# A minibinder on a MORN repeat surface

The starting design was a helical minibinder of 66 residues, modelled against the strands and loops of a MORN repeat variant from Pseudomonadota.

Target: MQGKTRYANGQPVFRQEDELLTYYFKTGLKKAQGRSVAGVMQGEWLFWRETGELWQIGHFRDGVKHGDWLRLARDGSVEKRETFAEGKAVRGAAP

Starting design: DEVEELRRAFRKVAPGLDPSTRRLLRQLIPAHKSAVENPLDETIALILYNSLSEILSEEAAAQAAQ

Structure prediction before any mutation:
Amino acid sequence: MQGKTRYANGQPVFRQEDELLTYYFKTGLKKAQGRSVAGVMQGEWLFWRETGELWQIGHFRDGVKHGDWLRLARDGSVEKRETFAEGKAVRGAAP
Amino acid sequence: DEVEELRRAFRKVAPGLDPSTRRLLRQLIPAHKSAVENPLDETIALILYNSLSEILSEEAAAQAAQ
């Protein structure tokens, strides 16, 4: 791995604790979090805006998008919903 | 660039990979390409790139040590 694990201010870019993988903004706030098994994303993943609000909730199966993916407005309401199978959006998915 | 970098690293180690790992990486590299091509998926692309780079680098080092 050639990537850096810390920002210039010392804050970790990411941290793996058992199967839980967390990515951070340089401010220390969580950017993304979910299960990663042997480097492969699985199950539910959460994504946050830099200001701290939840931005997206989605799922992976064997490293590709799977199941429901929700994009949230800053007030927490759902702006968009997509469903994926094997990394591809399912036809007819509605916002 | 990143996609071709990953493909190049994959080709170097692919003959020595077990079949299930090879199959998985063949799925993940195109998924990274898809994420790179979609601006809404920038974070996913970063995560996939780091994960793929780590897997491929560790495999290359393991094969070189044999």

Helix 3 supplied most of the interface, laying binder residues Thr43, Ile44, Leu46, Ile47 and Leu48 across a largely aromatic surface, with hydrogen bonds from Asn50 and Ser51. In the preceding loop, Asp41 formed a salt bridge with target Lys65, while Leu24 and Leu28 of helix 2 rested on target loops.

All structures and outcomes here came from computation, and none was measured experimentally. Each step mutated the best design so far, called the baseline, and was compared with it.

## Helix 3 and the aromatic strands

Step 1 logged I44F. Predicted affinity for the target worsened sharply. Binder Ile44 had nestled against target Phe47, Phe60 and Trp69, and the variant could not be placed with confidence. Aromatic surroundings can suit phenylalanine, but this site probably lacked room for the ring.

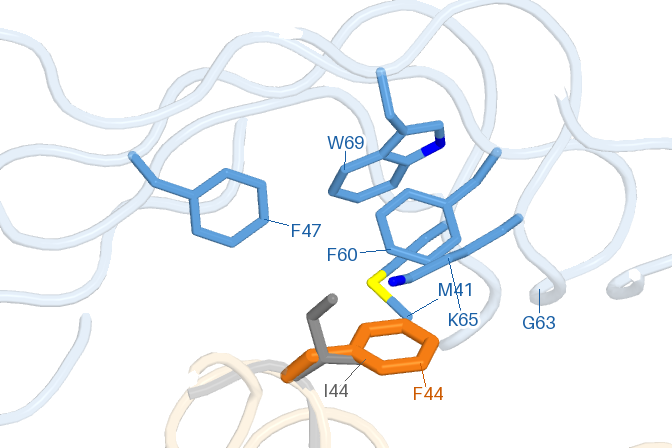
I44F overlaid on the baseline pose near target Phe47, Phe60 and Trp69, with the old side chain gray, the new one orange and target residues blue. Each close-up shows one of several predicted models, with close polar atoms joined by dashes; the text counts only contacts that most of the models share.

In step 2, what happened to predicted binding with L46A/S57T was that it went down. Binder Leu46 had leaned on target Tyr23, whereas Ser57 had no lasting contact. No reliable pose emerged. Alanine may have left the tyrosine ring uncovered, although the two mutations were not separated.

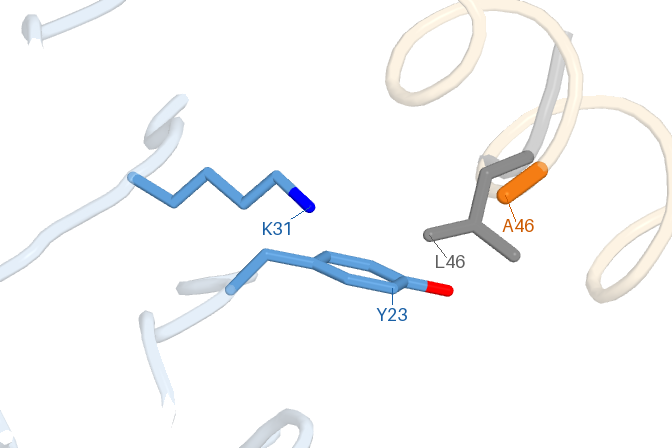
L46A on the baseline pose, beside target Tyr23 and Lys31.

In step 3, the modelled interaction between the target and the N50R variant suffered. Binder Asn50 had touched target Met1 and hydrogen-bonded to Tyr23. The variant's placement was uncertain, but arginine was plausibly too long to reproduce that bond.

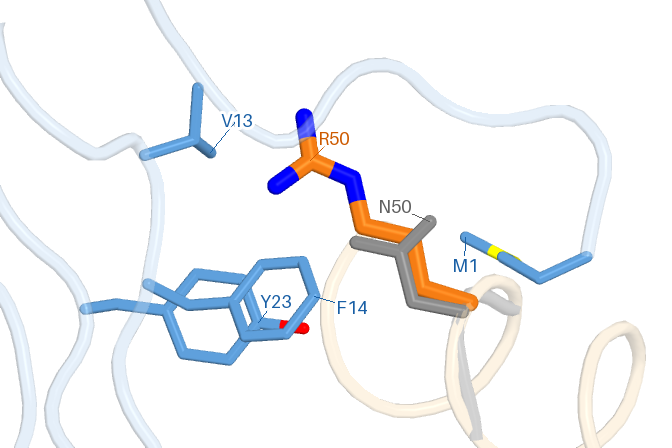
N50R on the baseline pose, among target Met1, Val13, Phe14 and Tyr23.

Step 4, N50D/E54D, yielded a binder predicted to grip the target less firmly than the baseline. Binder Glu54 had no steady partner, so suspicion fell on position 50, without a dependable pose to confirm it. Aspartate matches asparagine in size, but it adds a charge and could not donate a hydrogen bond to target Tyr23.

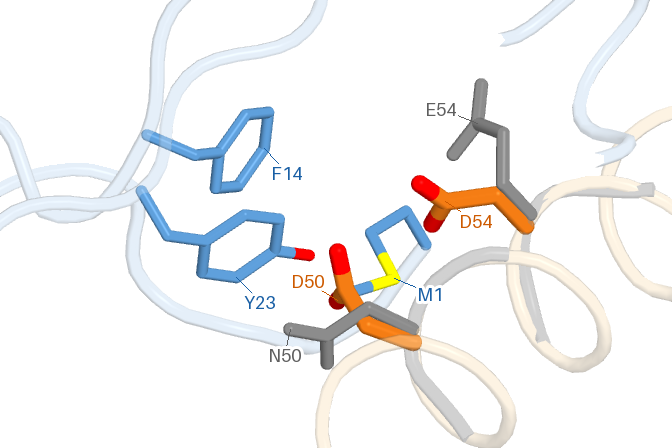
N50D/E54D on the baseline pose, near target Met1, Phe14 and Tyr23.

In step 5, I47E seemed to diminish predicted affinity. Binder Ile47 had sat among target Tyr23, Met41 and Trp45, and the variant found no convincing fit. Burying a carboxylate in this hydrophobic patch would probably cost hydration with little in return.

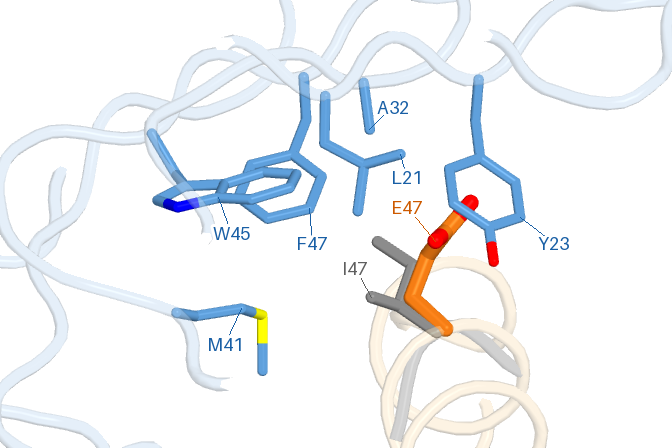
I47E on the baseline pose, facing target Tyr23, Met41 and Trp45.

## The binder loop and the helical faces

Step 6 logged D41P/S51D. Computed affinity worsened greatly. Proline removed the binder's charge opposite target Lys65, and aspartate replaced the serine that had hydrogen-bonded to the backbone of target Gly39. Proline also constrains the backbone. With the complex unresolved, either mutation or both could have been responsible.

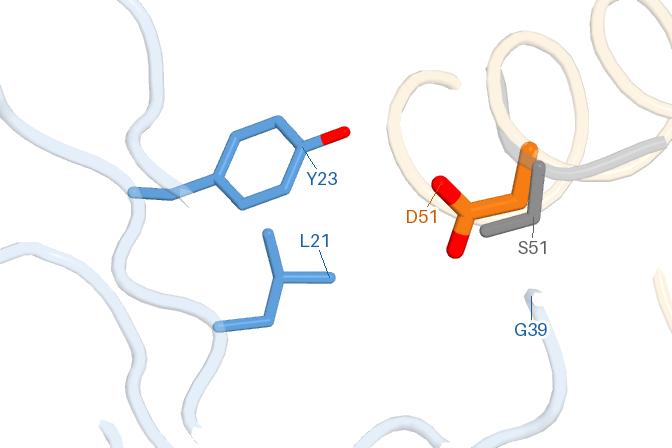
S51D on the baseline pose, near target Leu21, Tyr23 and Gly39.

With L40T/I47V in step 7, predicted binding went down. Leu40, in the binder loop, had only grazed target Trp55, Gln56 and Arg71. Valine at 47 is a carbon shorter than isoleucine and may have underfilled the patch at target Met41 and Trp45, but the pose was uncertain and a cost from threonine remained possible.

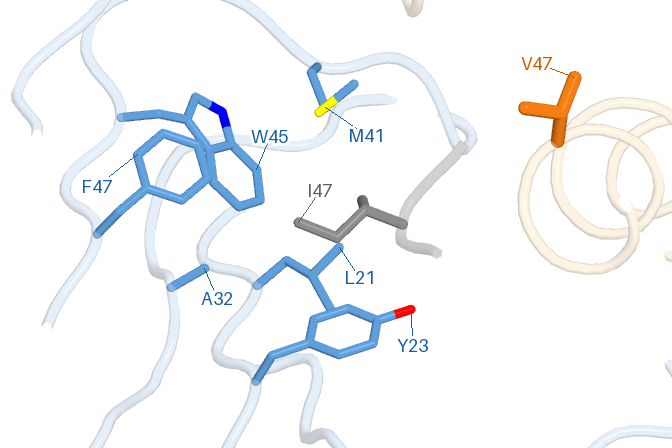
I47V on the baseline pose, against target Tyr23, Met41 and Trp45.

In step 8, the computed interaction of the L46E variant with the target suffered. No trustworthy arrangement replaced the packing of binder Leu46 on target Tyr23. This single mutation suggested that the ring favored a nonpolar partner of leucine's size, consistent with step 2.

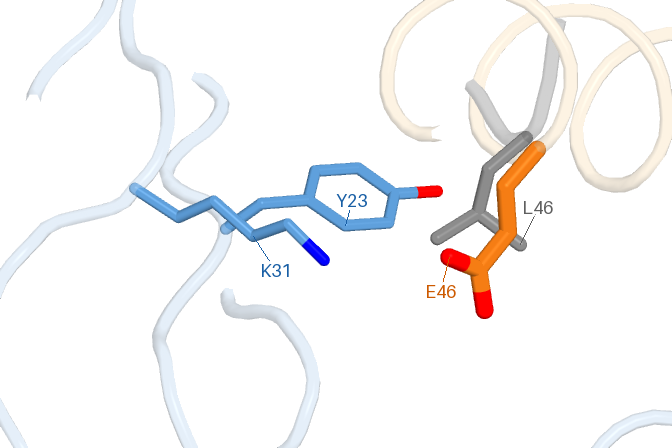
L46E on the baseline pose, beside target Tyr23 and Lys31.

Step 9, N50G, gave a binder expected to hold the target less firmly. Glycine has no side chain to reach target Met1 or Tyr23, and it may also have loosened helix 3. The model settled on no clear pose that could distinguish these effects.

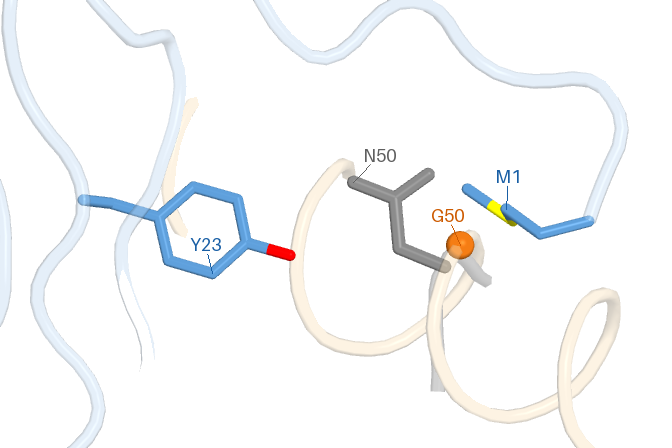
N50G on the baseline pose, with target Met1 and Tyr23.

In step 10, E5S/I44F appeared to diminish modelled affinity severely. Binder Glu5, on helix 1, had no stable target contact, and the variant had no secure placement. Since I44F alone had caused a large drop, crowding against target Phe47, Phe60 and Trp69 was again the likely reason.

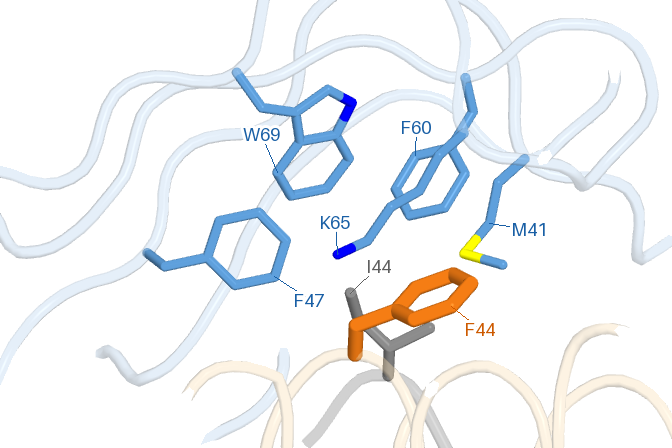
I44F among target Met41, Phe47, Phe60, Lys65 and Trp69.

Step 11 logged L46R/I47V. Expected affinity worsened markedly. Both original binder residues had lain against target Tyr23, and the variant lacked a credible pose. Arginine would bring positive charge near target Lys31 while valine trimmed the neighboring packing, but their shares of the loss were unknown.

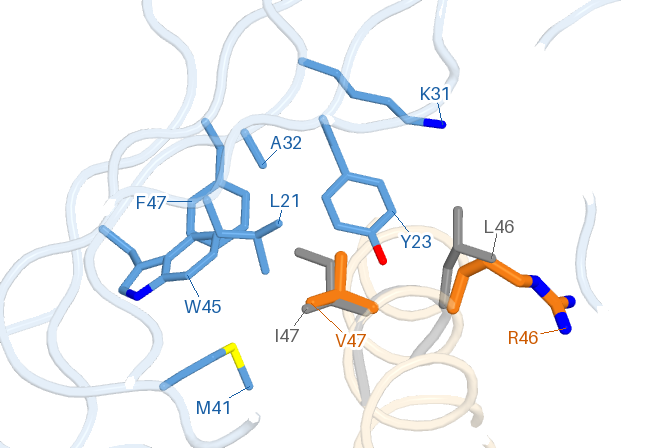
L46R/I47V on the baseline pose, near target Tyr23, Lys31, Met41 and Trp45.

What L24Q/L46M did to predicted binding in step 12 was to lower it. Binder Leu24 had rested on target Val40 and Asp62, and Leu46 on Tyr23. Glutamine is more polar than leucine and methionine more flexible, so either might have weakened the packing. No firm pose was available to decide.

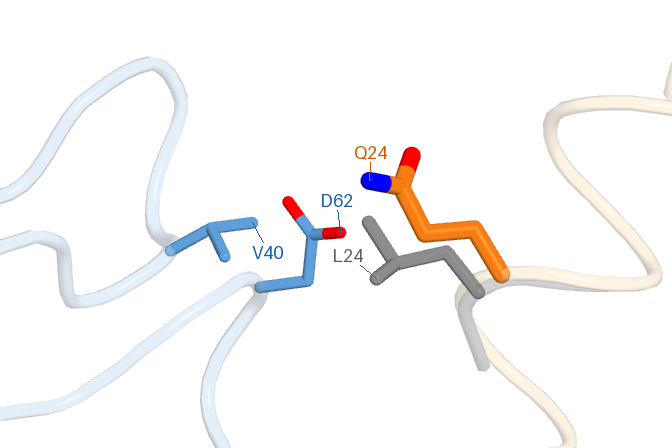
L24Q on the baseline pose, beside target Val40 and Asp62.

In step 13, the predicted interaction between the target and the L40D variant benefited greatly. Where binder Leu40 had merely brushed target Trp55, Gln56 and Arg71, Asp40 packed against Trp55 and formed a salt bridge with Arg71. A short acidic side chain apparently suited this partly charged site better than a hydrophobic one.

Elsewhere, binder Ser53 gained contact with target Met1, while binder Leu24 and Ile55 lost their contacts with target Asp62 and Gly39, respectively. L40D was carried forward into the baseline.

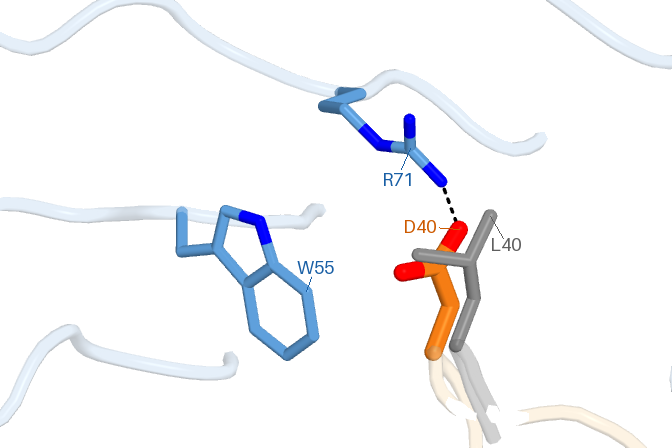
L40D with target Trp55 and Arg71.

Step 14, N50R/L56M, yielded a binder modelled to grip far less firmly than this new baseline. Binder Asn50 had still hydrogen-bonded to target Tyr23, whereas Leu56 had scarcely reached Met1. The variant could not be positioned reliably. Step 3 pointed toward the arginine, without clearing the methionine.

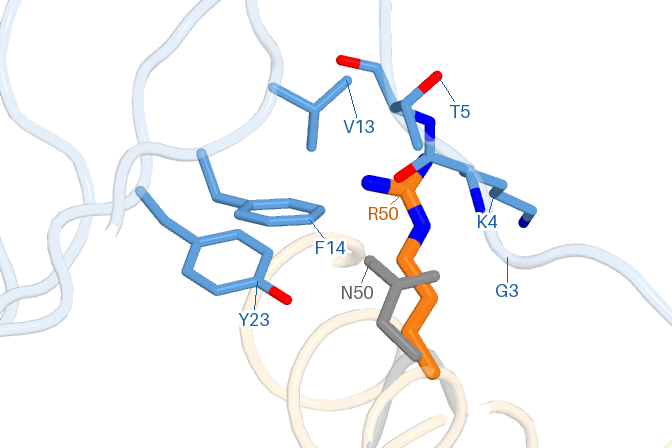
N50R on the baseline pose, near target Lys4, Val13, Phe14 and Tyr23.

In step 15, D40G/I47V seemed to cut computed affinity steeply. Glycine removed the binder carboxylate that paired with target Arg71, valine offered less bulk to target Tyr23, Met41 and Trp45, and no well-defined complex resulted. Every variant containing I47V had lost ground, but always alongside another mutation.

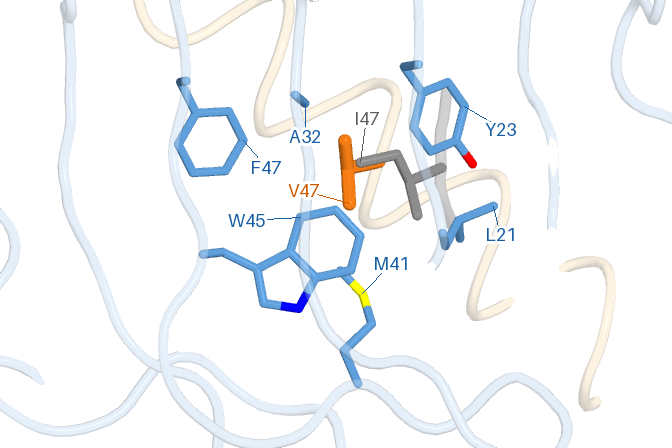
I47V facing target Tyr23, Met41 and Trp45.

## The target loops at the rim

Step 16 logged S34E/S51G. Predicted affinity improved. On binder helix 2, Ser34 had lacked a steady partner, and the longer, acidic Glu34 reached target Lys88 to form a salt bridge. Meanwhile, binder Gly51 gave up the serine's hydrogen bond to the backbone of target Gly39 and only skimmed that residue.

The new charge pair may have outweighed the lost bond, or glycine may have eased the fit against the loop. Neither mutation was tried alone, and both entered the baseline.

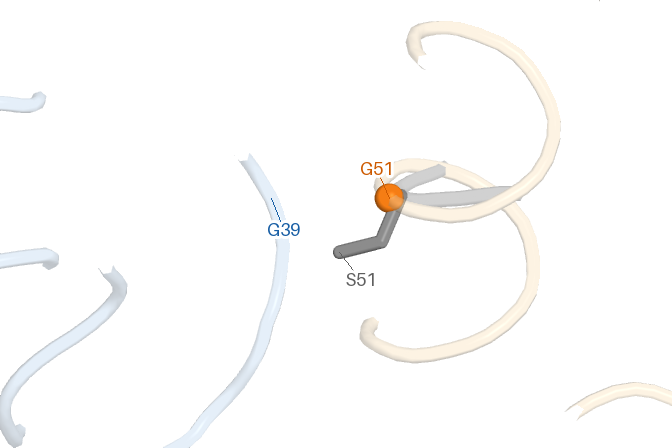
S51G beside target Gly39.

With E54Q/E59A in step 17, modelled binding stayed about where it was. Neither glutamate on binder helix 3 had held a steady contact. Gln54 lightly brushed target Ala38 and Gly39, and Ala59 found no partner, so little changed at the interface. The baseline was kept.

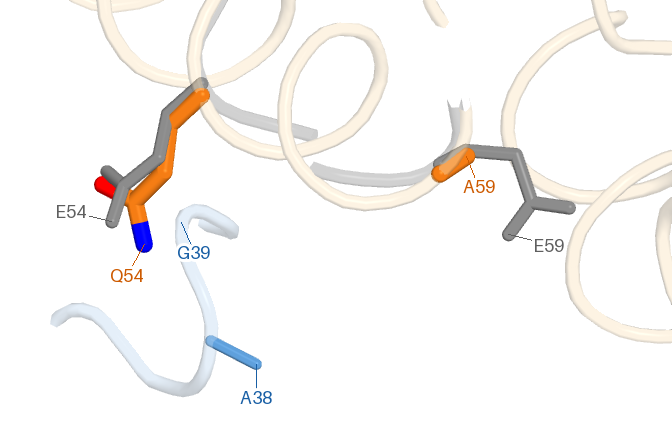
E54Q/E59A with target Ala38 and Gly39.

In step 18, the predicted interaction between the target and the E54Q variant was essentially unaffected. Binder Gln54 again made glancing contact with target Ala38 and Gly39. Binder Asp40 lost its packing on target Trp55 at no evident cost, hinting that its salt bridge mattered more. The mutation was not retained.

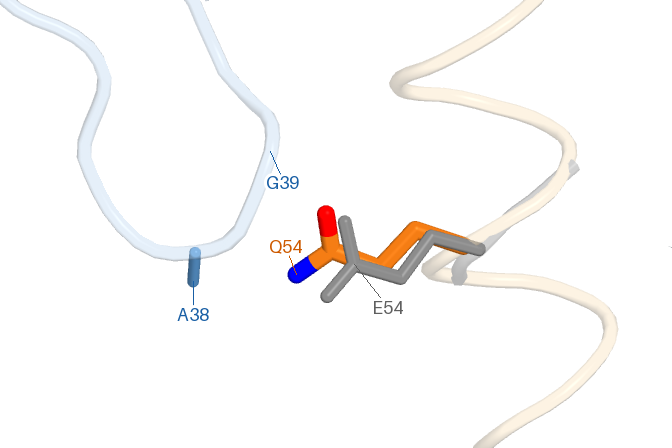
E54Q near target Ala38 and Gly39.

## The whole interface

The best design was S34E/L40D/S51G, predicted to bind far better than the start and modelled with a confident interface.

Final design: DEVEELRRAFRKVAPGLDPSTRRLLRQLIPAHKEAVENPDDETIALILYNGLSEILSEEAAAQAAQ

Its hydrophobic core contacts on helix 3 were preserved. In the final model, binder Glu5 and Ser53 lay against target Met1, and binder Leu24 again touched target Asp62. Binder Gln27 hydrogen-bonded to the backbone of that aspartate and rested on target Val64, while binder Leu28 covered target Gly63.

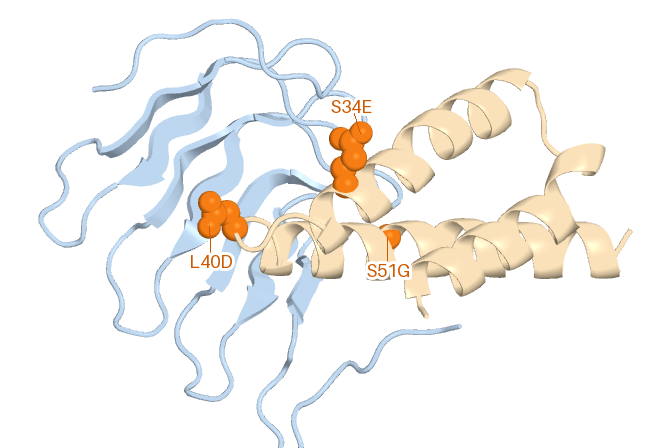
The final complex, with the target pale blue, the binder pale orange and side chains that differ from the start as orange spheres.

The predictions favored aliphatic side chains on the target's aromatic strands: binder Ile44 against target Phe47, Phe60 and Trp69, Ile47 against Tyr23, Met41 and Trp45, and Leu46 against Tyr23. Binder Thr43 and Leu48 completed this face but were never varied. At binder position 50, a small neutral amide bonded to target Tyr23 fared best.

Around that core, the favored design set acidic binder residues opposite basic target ones: Asp40 with Arg71, Asp41 with Lys65 and Glu34 with Lys88. Only the benefit of Asp40 was isolated. Binder position 51 accepted glycine alongside Glu34, and positions 54 and 59 tolerated the neutral replacements tried. The predictions argued against an aromatic ring at 44, charge at 46 or 47, and arginine or glycine at 50. On the weaker evidence of paired mutations, they also discouraged shrinking the hydrophobic residues or removing the loop's acidic side chains.